The target was a DUF721 domain-containing protein from Acidimicrobiales.

Target sequence: MPWTPLPDPNGPPPTNLGDVLPLVVEGLGAPSVDVLVLVHERWPEVVGEEVAGHARPLGIDGSTLKVAAESPTWASHIRWSEAEIVARLSVLLGRDEVSSVAVRVARN

Starting antibody Fv, with heavy chain (HC) and light chain (LC) each numbered sequentially: VH: QVQLQQWGAGLLKPSETLSLTCAVYGGSISDYAWSWIRQPPGKGLEWIGEIARGGLTNYNPSLKSRVTMSVDTSKNQFSLKVSSVTAADTAVYFCARMYFGFSKKDVWGKGTTVTVSS VL: QSVLTQPPSASGTPGQRVSISCSGSSSDFGDSSVWWYQQLPGTAPKLLIFLNNLRPSGVPDRFSGSKSGTSASLAISGLRSEDEADYYCAAYLLLEEALVFGTGTKVTVL

Backbone model:
Amino acid sequence: MPWTPLPDPNGPPPTNLGDVLPLVVEGLGAPSVDVLVLVHERWPEVVGEEVAGHARPLGIDGSTLKVAAESPTWASHIRWSEAEIVARLSVLLGRDEVSSVAVRVARN
Amino acid sequence: QVQLQQWGAGLLKPSETLSLTCAVYGGSISDYAWSWIRQPPGKGLEWIGEIARGGLTNYNPSLKSRVTMSVDTSKNQFSLKVSSVTAADTAVYFCARMYFGFSKKDVWGKGTTVTVSS
Amino acid sequence: QSVLTQPPSASGTPGQRVSISCSGSSSDFGDSSVWWYQQLPGTAPKLLIFLNNLRPSGVPDRFSGSKSGTSASLAISGLRSEDEADYYCAAYLLLEEALVFGTGTKVTVL
Repeated sequence: MPWTPLPDPNGPPPTNLGDVLPLVVEGLGAPSVDVLVLVHERWPEVVGEEVAGHARPLGIDGSTLKVAAESPTWASHIRWSEAEIVARLSVLLGRDEVSSVAVRVARN
Repeated sequence: QVQLQQWGAGLLKPSETLSLTCAVYGGSISDYAWSWIRQPPGKGLEWIGEIARGGLTNYNPSLKSRVTMSVDTSKNQFSLKVSSVTAADTAVYFCARMYFGFSKKDVWGKGTTVTVSS
Repeated sequence: QSVLTQPPSASGTPGQRVSISCSGSSSDFGDSSVWWYQQLPGTAPKLLIFLNNLRPSGVPDRFSGSKSGTSASLAISGLRSEDEADYYCAAYLLLEEALVFGTGTKVTVL
């Protein structure tokens, strides 16, 4: 999960959390909900104000923050700043839960 | 506000290990990533790598087989070792906190001249 | 390793505009953002421009940057005697997994 205990409704509204999100959680280590909330709510503090509008968090897989960048240029910046992003997350969380960043370019 | 003070041995023989230390004043070492950059005499800048709390490192692949960085949070210091030096490692070495867009300026040490005898 | 090529020197008189180019031959550089550093004589470098064209707090707006494809440029308008320094471009190249600095340009104020 990743993560969010309650997202919901959409295509087939499977209102049954056990059927959709827990499959991902059971297959992989799930981050705590407060990590996911913090990443989404404080995104500019995680990646920097100039970057935040050009990238978005995709989720956390194990100890890896997954990020979508809008172009190769923004992906390059995020890759270089990985150590700083990880340090910022550890400060914001008060603990070392994320240890790497994986970035991909979102097409469209 | 944040200031960096660096030191280490300035004269080495080939095959020795270069060892430099950088102390951070006016801020916490745990909050940022920290870098080493060098500049051979009369030449341009070369990035050596960076380190953050928890030992997360990113080394220039051209040097990484010989480079080790470390952080000592209790002393608020970080350090660089370069093994098996040659004359090509002669340079001024800078420690730095590089700017990644978090409203803080980059901060650099004054540099340490390292000479490797031929 | 890739080289980011800059002219070795550039010059102007006070008040003029000076431009410094930075070019790389790889598509890796074409897909990277460019950073610019100023190094005054006998001192450490200082960041002037990041992400192609943004200025950190405290850098005057007479310094500006741009990048198009594999070519980037730093411009100094209203040239002042204290701008006499070496200037370096830099880019993090994904395929090389390294920050690479340009060859450097010495700016002289006449």

All structures and changes in binding described here were predicted by computation, and none was measured.

## Candidate 1: HC A33P and LC L94E

With HC A33P and LC L94E, the antibody ranked far worse than the start, which remained the working design. HC A33, in CDR-H1, had rested against target A83 and E84, with a hydrogen bond from its backbone to E84. LC L94, in CDR-L3, had lain against target S76 and R79.

The variant could not be placed reliably, so its contacts were unknown. Proline lacks a backbone NH and may have broken the bond to E84, but either substitution could have been responsible.

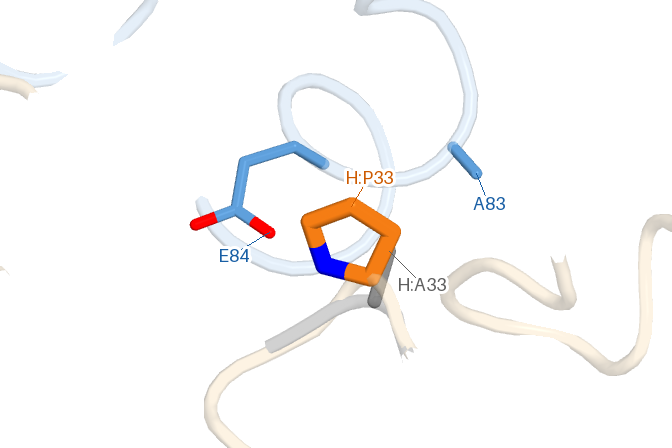
HC A33P overlaid on the earlier pose, with the old side chain gray, the new one orange, and target A83 and E84 blue. In every panel, a dashed line is a polar contact in that particular model; only those that persist from model to model count as bonds in the text.

## Candidate 2: HC L56K and LC L54K

HC L56K and LC L54K together gave a better predicted binder. In CDR-H2, HC L56 had touched target A83 and V86. The lysine kept A83, formed a salt bridge with target E82 and hydrogen-bonded to the backbone of target S99. In CDR-L2, LC K54 added a salt bridge to the leucine's contact with target E50, and LC L51 now reached E50 too.

Lysine probably suited both sites because its hydrocarbon stem can pack while its charged tip pairs with a glutamate. Their separate contributions were unknown, and both entered the working design.

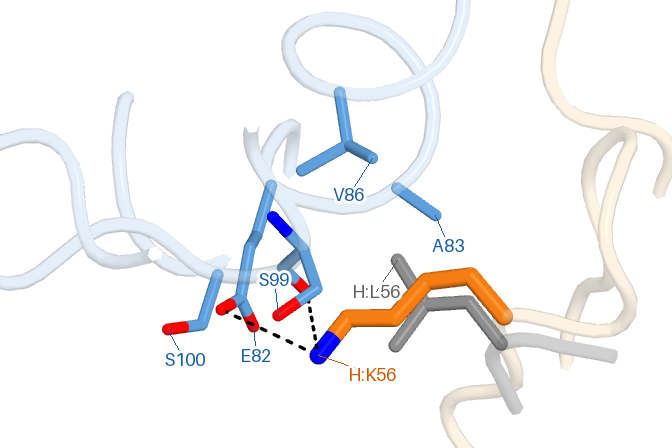
HC L56K with target E82, A83, V86 and S99.

## Candidate 3: HC R53Y and HC F102Y

The predicted effect of HC R53Y with HC F102Y was negative, and neither was kept. HC R53, in CDR-H2, had lain along target A87 and S90 and formed a salt bridge with target D96, whereas tyrosine found no consistent partner. HC K56 also lost its bond to target S99.

In CDR-H3, HC Y102 kept the phenylalanine's contact with target R88, added a hydrogen bond to it and reached target E84. The losses in CDR-H2 may have outweighed these gains.

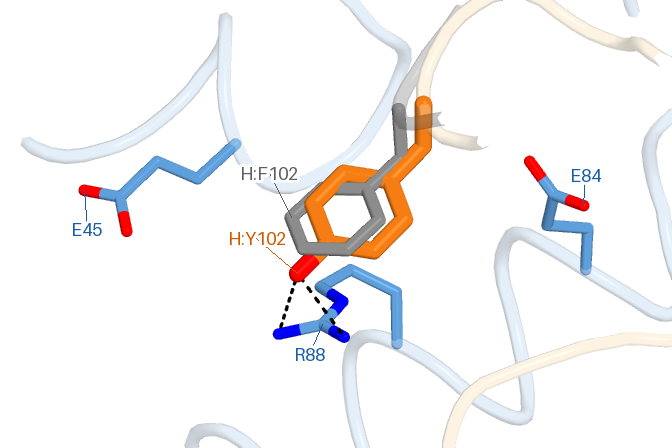
HC F102Y with target E45, E84 and R88.

## Candidate 4: HC K56H and LC D31T

Combining HC K56H with LC D31T made binding less likely by the model, so the working design stood. Histidine stayed against target E82 and A83 but lacked the lysine's salt bridge and its bond to target S99. In CDR-L1, LC T31 reproduced the aspartate's contact with target P72 and its backbone hydrogen bonds with target T73. That pointed to the shorter, mostly uncharged histidine as the likelier cause.

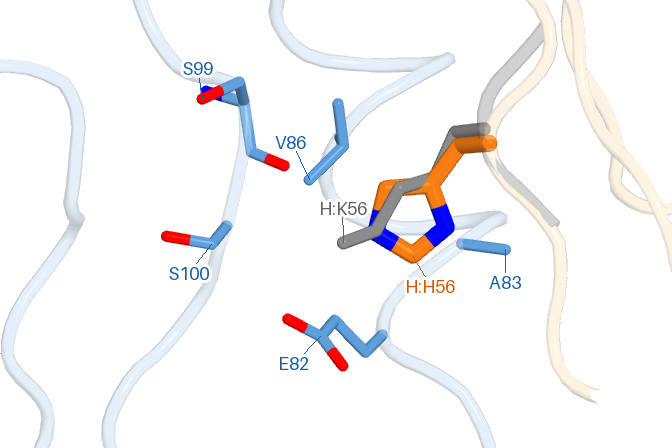
HC K56H with target E82, A83 and S99.

## Candidate 5: HC G101K and LC L99I

After HC G101K and LC L99I, the modelled interface deteriorated sharply, and both were dropped. HC G101, in CDR-H3, had only grazed target G48 and R88, while the lysine lay against target E84. In CDR-L3, LC I99 met target W80 as leucine had.

Elsewhere, HC D31 lost target V91, HC R53 lost target A87, and LC Y92 lost its backbone bond to target S76. Such scattered losses suggested that fitting in a long side chain had shifted the antibody, though the branched isoleucine could have contributed.

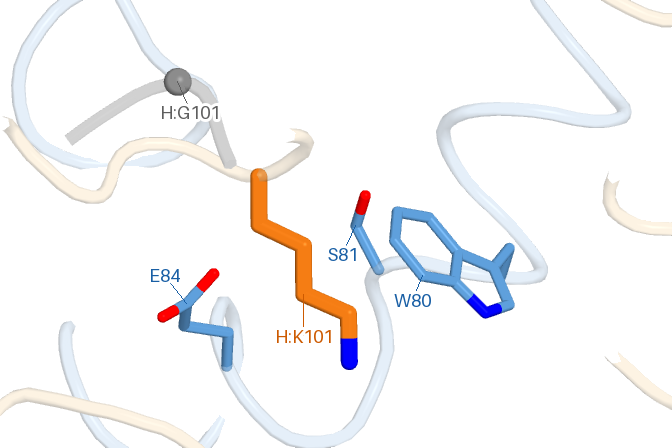
HC G101K with target W80, S81 and E84, the old binder overlaid on the new pose.

## Candidate 6: HC M98L

HC M98L alone produced a poorer predicted binder and was set aside. This CDR-H3 methionine had made only marginal contact with target W80 and E84, and leucine made none that persisted. HC A33 also lost its packing against target E84, as did HC K56 against target E82 and A83. The longer, more flexible methionine may have supported the neighbouring loops.

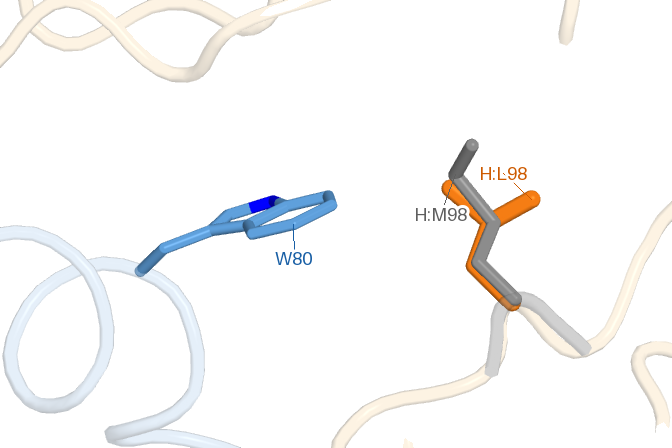
HC M98L with target W80.

## Candidate 7: HC A33N

The candidate carrying HC A33N ranked far worse, so alanine stayed. Where alanine had fitted against target A83 and E84, asparagine left the complex without a dependable predicted arrangement. Together with the proline result, this suggested that the position sits too close to the target helix to accept much more than a methyl group.

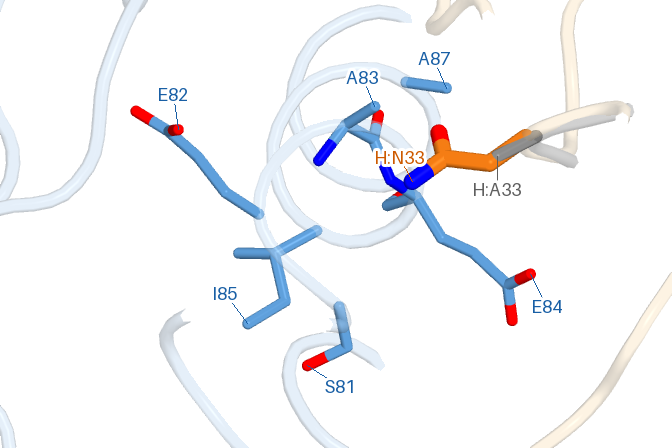
HC A33N overlaid on the earlier pose, near target A83, E84 and A87.

## Candidate 8: HC D31S

HC D31S left the ranking about the same and was not adopted. The CDR-H1 aspartate had leaned on target V91, while serine only skimmed target E84, A87, R88 and V91. Neither the negative charge nor the closer contact appeared to matter much.

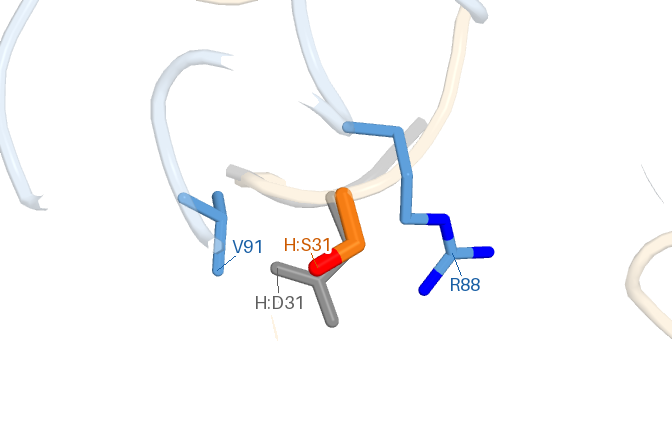
HC D31S with target R88 and V91.

## Candidate 9: HC F100L

With HC F100L, the modelled interface improved. The CDR-H3 phenylalanine had covered target W80, S81 and E84. Leucine stayed against W80 and S81, and its backbone gained a hydrogen bond to target H77. Removing the rigid ring may have let the loop settle into a position where that bond could form. The substitution joined the working design.

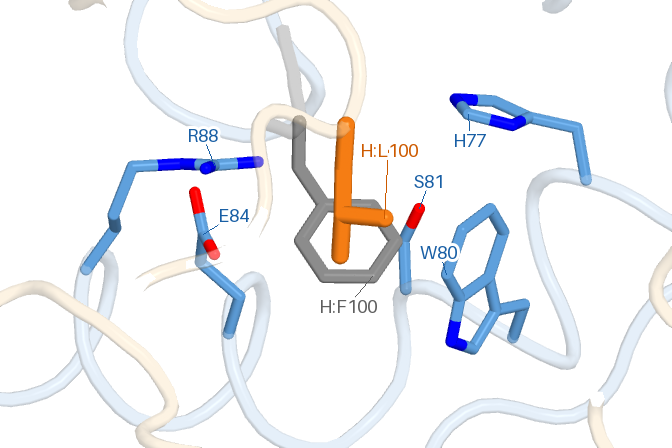
HC F100L with target H77, W80, S81 and E84.

## Candidate 10: LC S33F

LC S33F ranked better and was carried forward. The CDR-L1 serine had scarcely reached target T73, but phenylalanine spread across target T73, W74 and H77. Nearby, LC D31 lost its backbone hydrogen bonds with T73. Covering this partly aromatic patch with a ring was apparently worth more than those bonds.

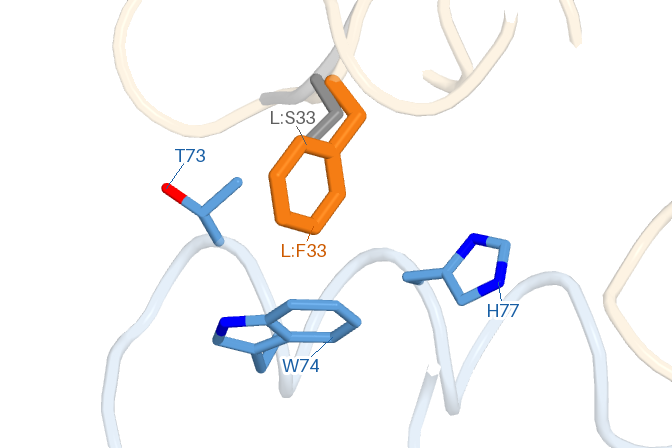
LC S33F with target T73, W74 and H77.

## Candidate 11: LC F50S

For LC F50S, the predicted effect was roughly neutral, and the working design kept phenylalanine. This framework residue had touched target E50, while serine had no lasting contact. A nonpolar ring offers a glutamate little, which may explain why its removal went almost unnoticed.

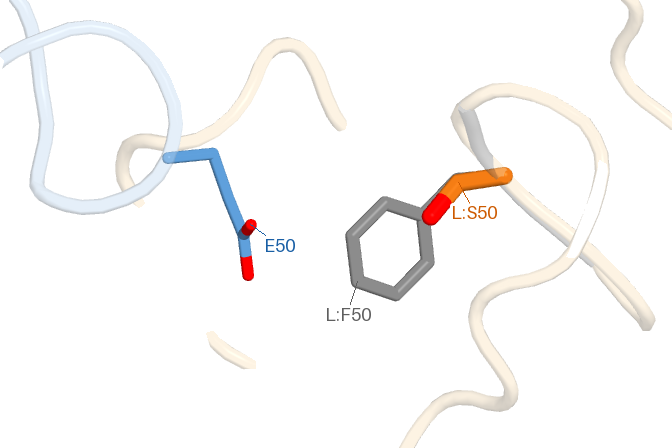
LC F50S with target E50.

## Candidate 12: HC R53Y and LC Y92L

Pairing HC R53Y with LC Y92L gave a far poorer predicted binder, and neither was retained. HC Y53 touched target V91 in place of A87, S90 and the D96 salt bridge. In CDR-L3, LC L92 still met target W80, as tyrosine had. However, HC A33 lost target A83, HC L100 lost target W80, and HC K56 lost its bond to target S99.

Both candidates containing HC R53Y had now fallen behind, consistent with a useful salt bridge, but neither tested that substitution alone.

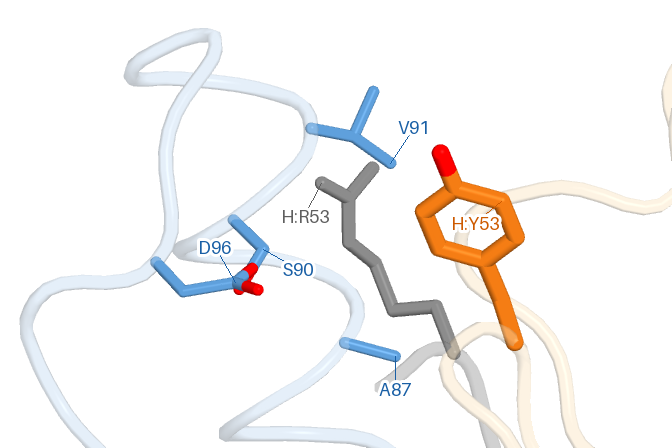
HC R53Y with target A87, S90, V91 and D96.

## Candidate 13: HC D31F and HC G101T

HC D31F with HC G101T was about as likely to bind as the working design, by the model, and did not replace it. HC F31 added target R88 to the existing V91 contact. HC T101 traded glycine's faint contact with target G48 and E49 for a hydrogen bond to target E84, while HC A33 lost target A83. New contacts thus brought no net benefit, and glycine was not essential in this combination.

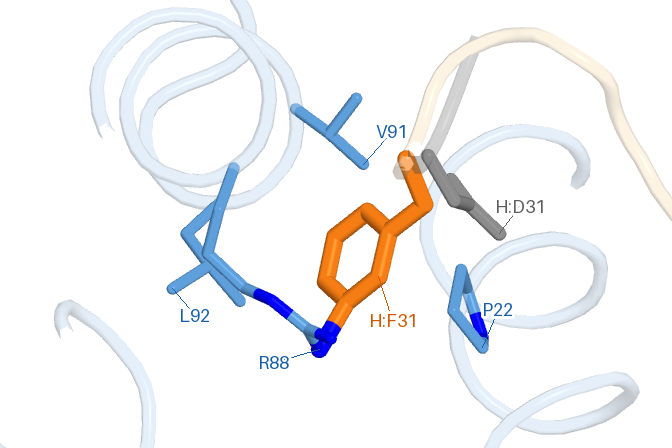
HC D31F with target R88 and V91, the old binder overlaid on the new pose.

## Candidate 14: HC L100K

HC L100K ranked about the same, so leucine remained. Lysine preserved the backbone bond to target H77 and the contacts with target W80 and S81. It added a hydrogen bond to the W80 backbone and a salt bridge with target E84, while HC A33 lost target A83. The cost of stripping water from the charged groups may have offset the new bonds.

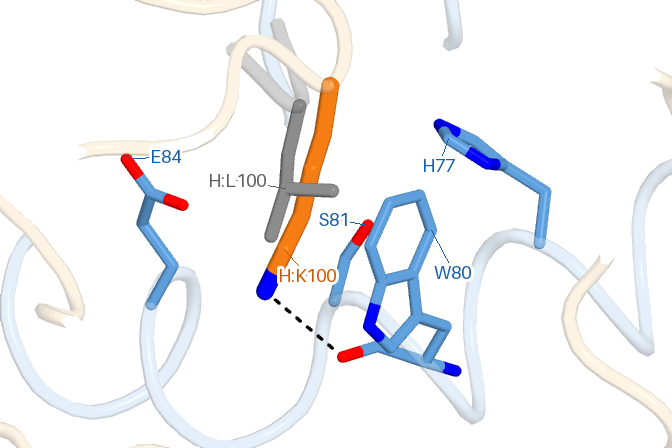
HC L100K with target H77, W80, S81 and E84.

## Candidate 15: HC Y32D and LC F33S

With HC Y32D and LC F33S, the modelled interface deteriorated, and both were rejected. HC Y32, in CDR-H1, had just brushed target E84 and A87, whereas aspartate put a negative charge against E84. Restoring LC S33 gave up the ring's cover of target T73, W74 and H77, although LC D31 regained a backbone bond to T73 and HC F102 reached target S81. Undoing candidate 10 probably explained at least part of the decline, and charge repulsion may have added to it.

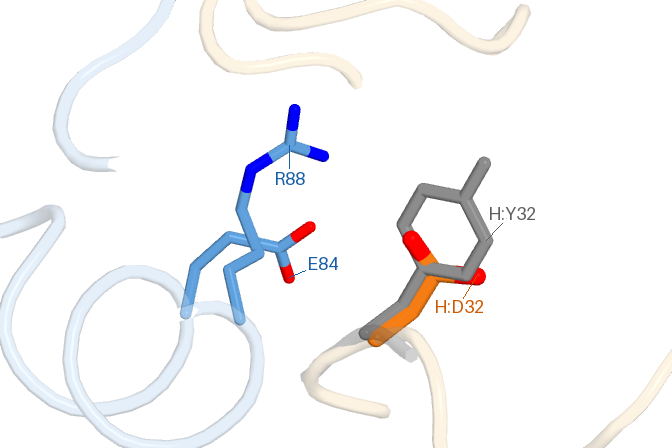
HC Y32D with target E84 and R88.

## What the predictions favored

The best design overall was candidate 10, which carried HC L56K, HC F100L, LC S33F and LC L54K. It ranked far better than the start, and its interface was predicted with confidence.

Final sequence: VH: QVQLQQWGAGLLKPSETLSLTCAVYGGSISDYAWSWIRQPPGKGLEWIGEIARGGKTNYNPSLKSRVTMSVDTSKNQFSLKVSSVTAADTAVYFCARMYLGFSKKDVWGKGTTVTVSS VL: QSVLTQPPSASGTPGQRVSISCSGSSSDFGDSFVWWYQQLPGTAPKLLIFLNNKRPSGVPDRFSGSKSGTSASLAISGLRSEDEADYYCAAYLLLEEALVFGTGTKVTVL

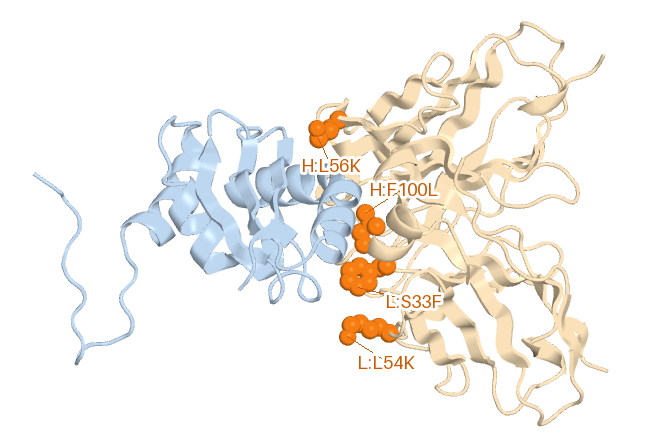
The whole final complex, with the target pale blue, the binder pale orange and side chains that differ from the start as orange spheres.

The predictions favored nonpolar and aromatic cover for the target helix running through T73, W74, H77 and W80. A ring at LC 33 helped, alongside LC W35 and L51, while LC Y92 and L99 met target W80. At HC 100, leucine or lysine suited better than phenylalanine. Around this core, the preferred designs paired long, positive side chains with target acids: HC K56 with E82, HC R53 with D96 and LC K54 with E50, though each was varied only alongside another substitution.

The model also preferred a small alanine at HC 33 and methionine at HC 98, and was tolerant at HC 31 and LC 50. It argued against enlarging HC 33 and, less certainly because the evidence came from pairs, against losing the CDR-H2 charges or introducing lysine at HC 101, leucine at LC 92 or an acid beside target E84.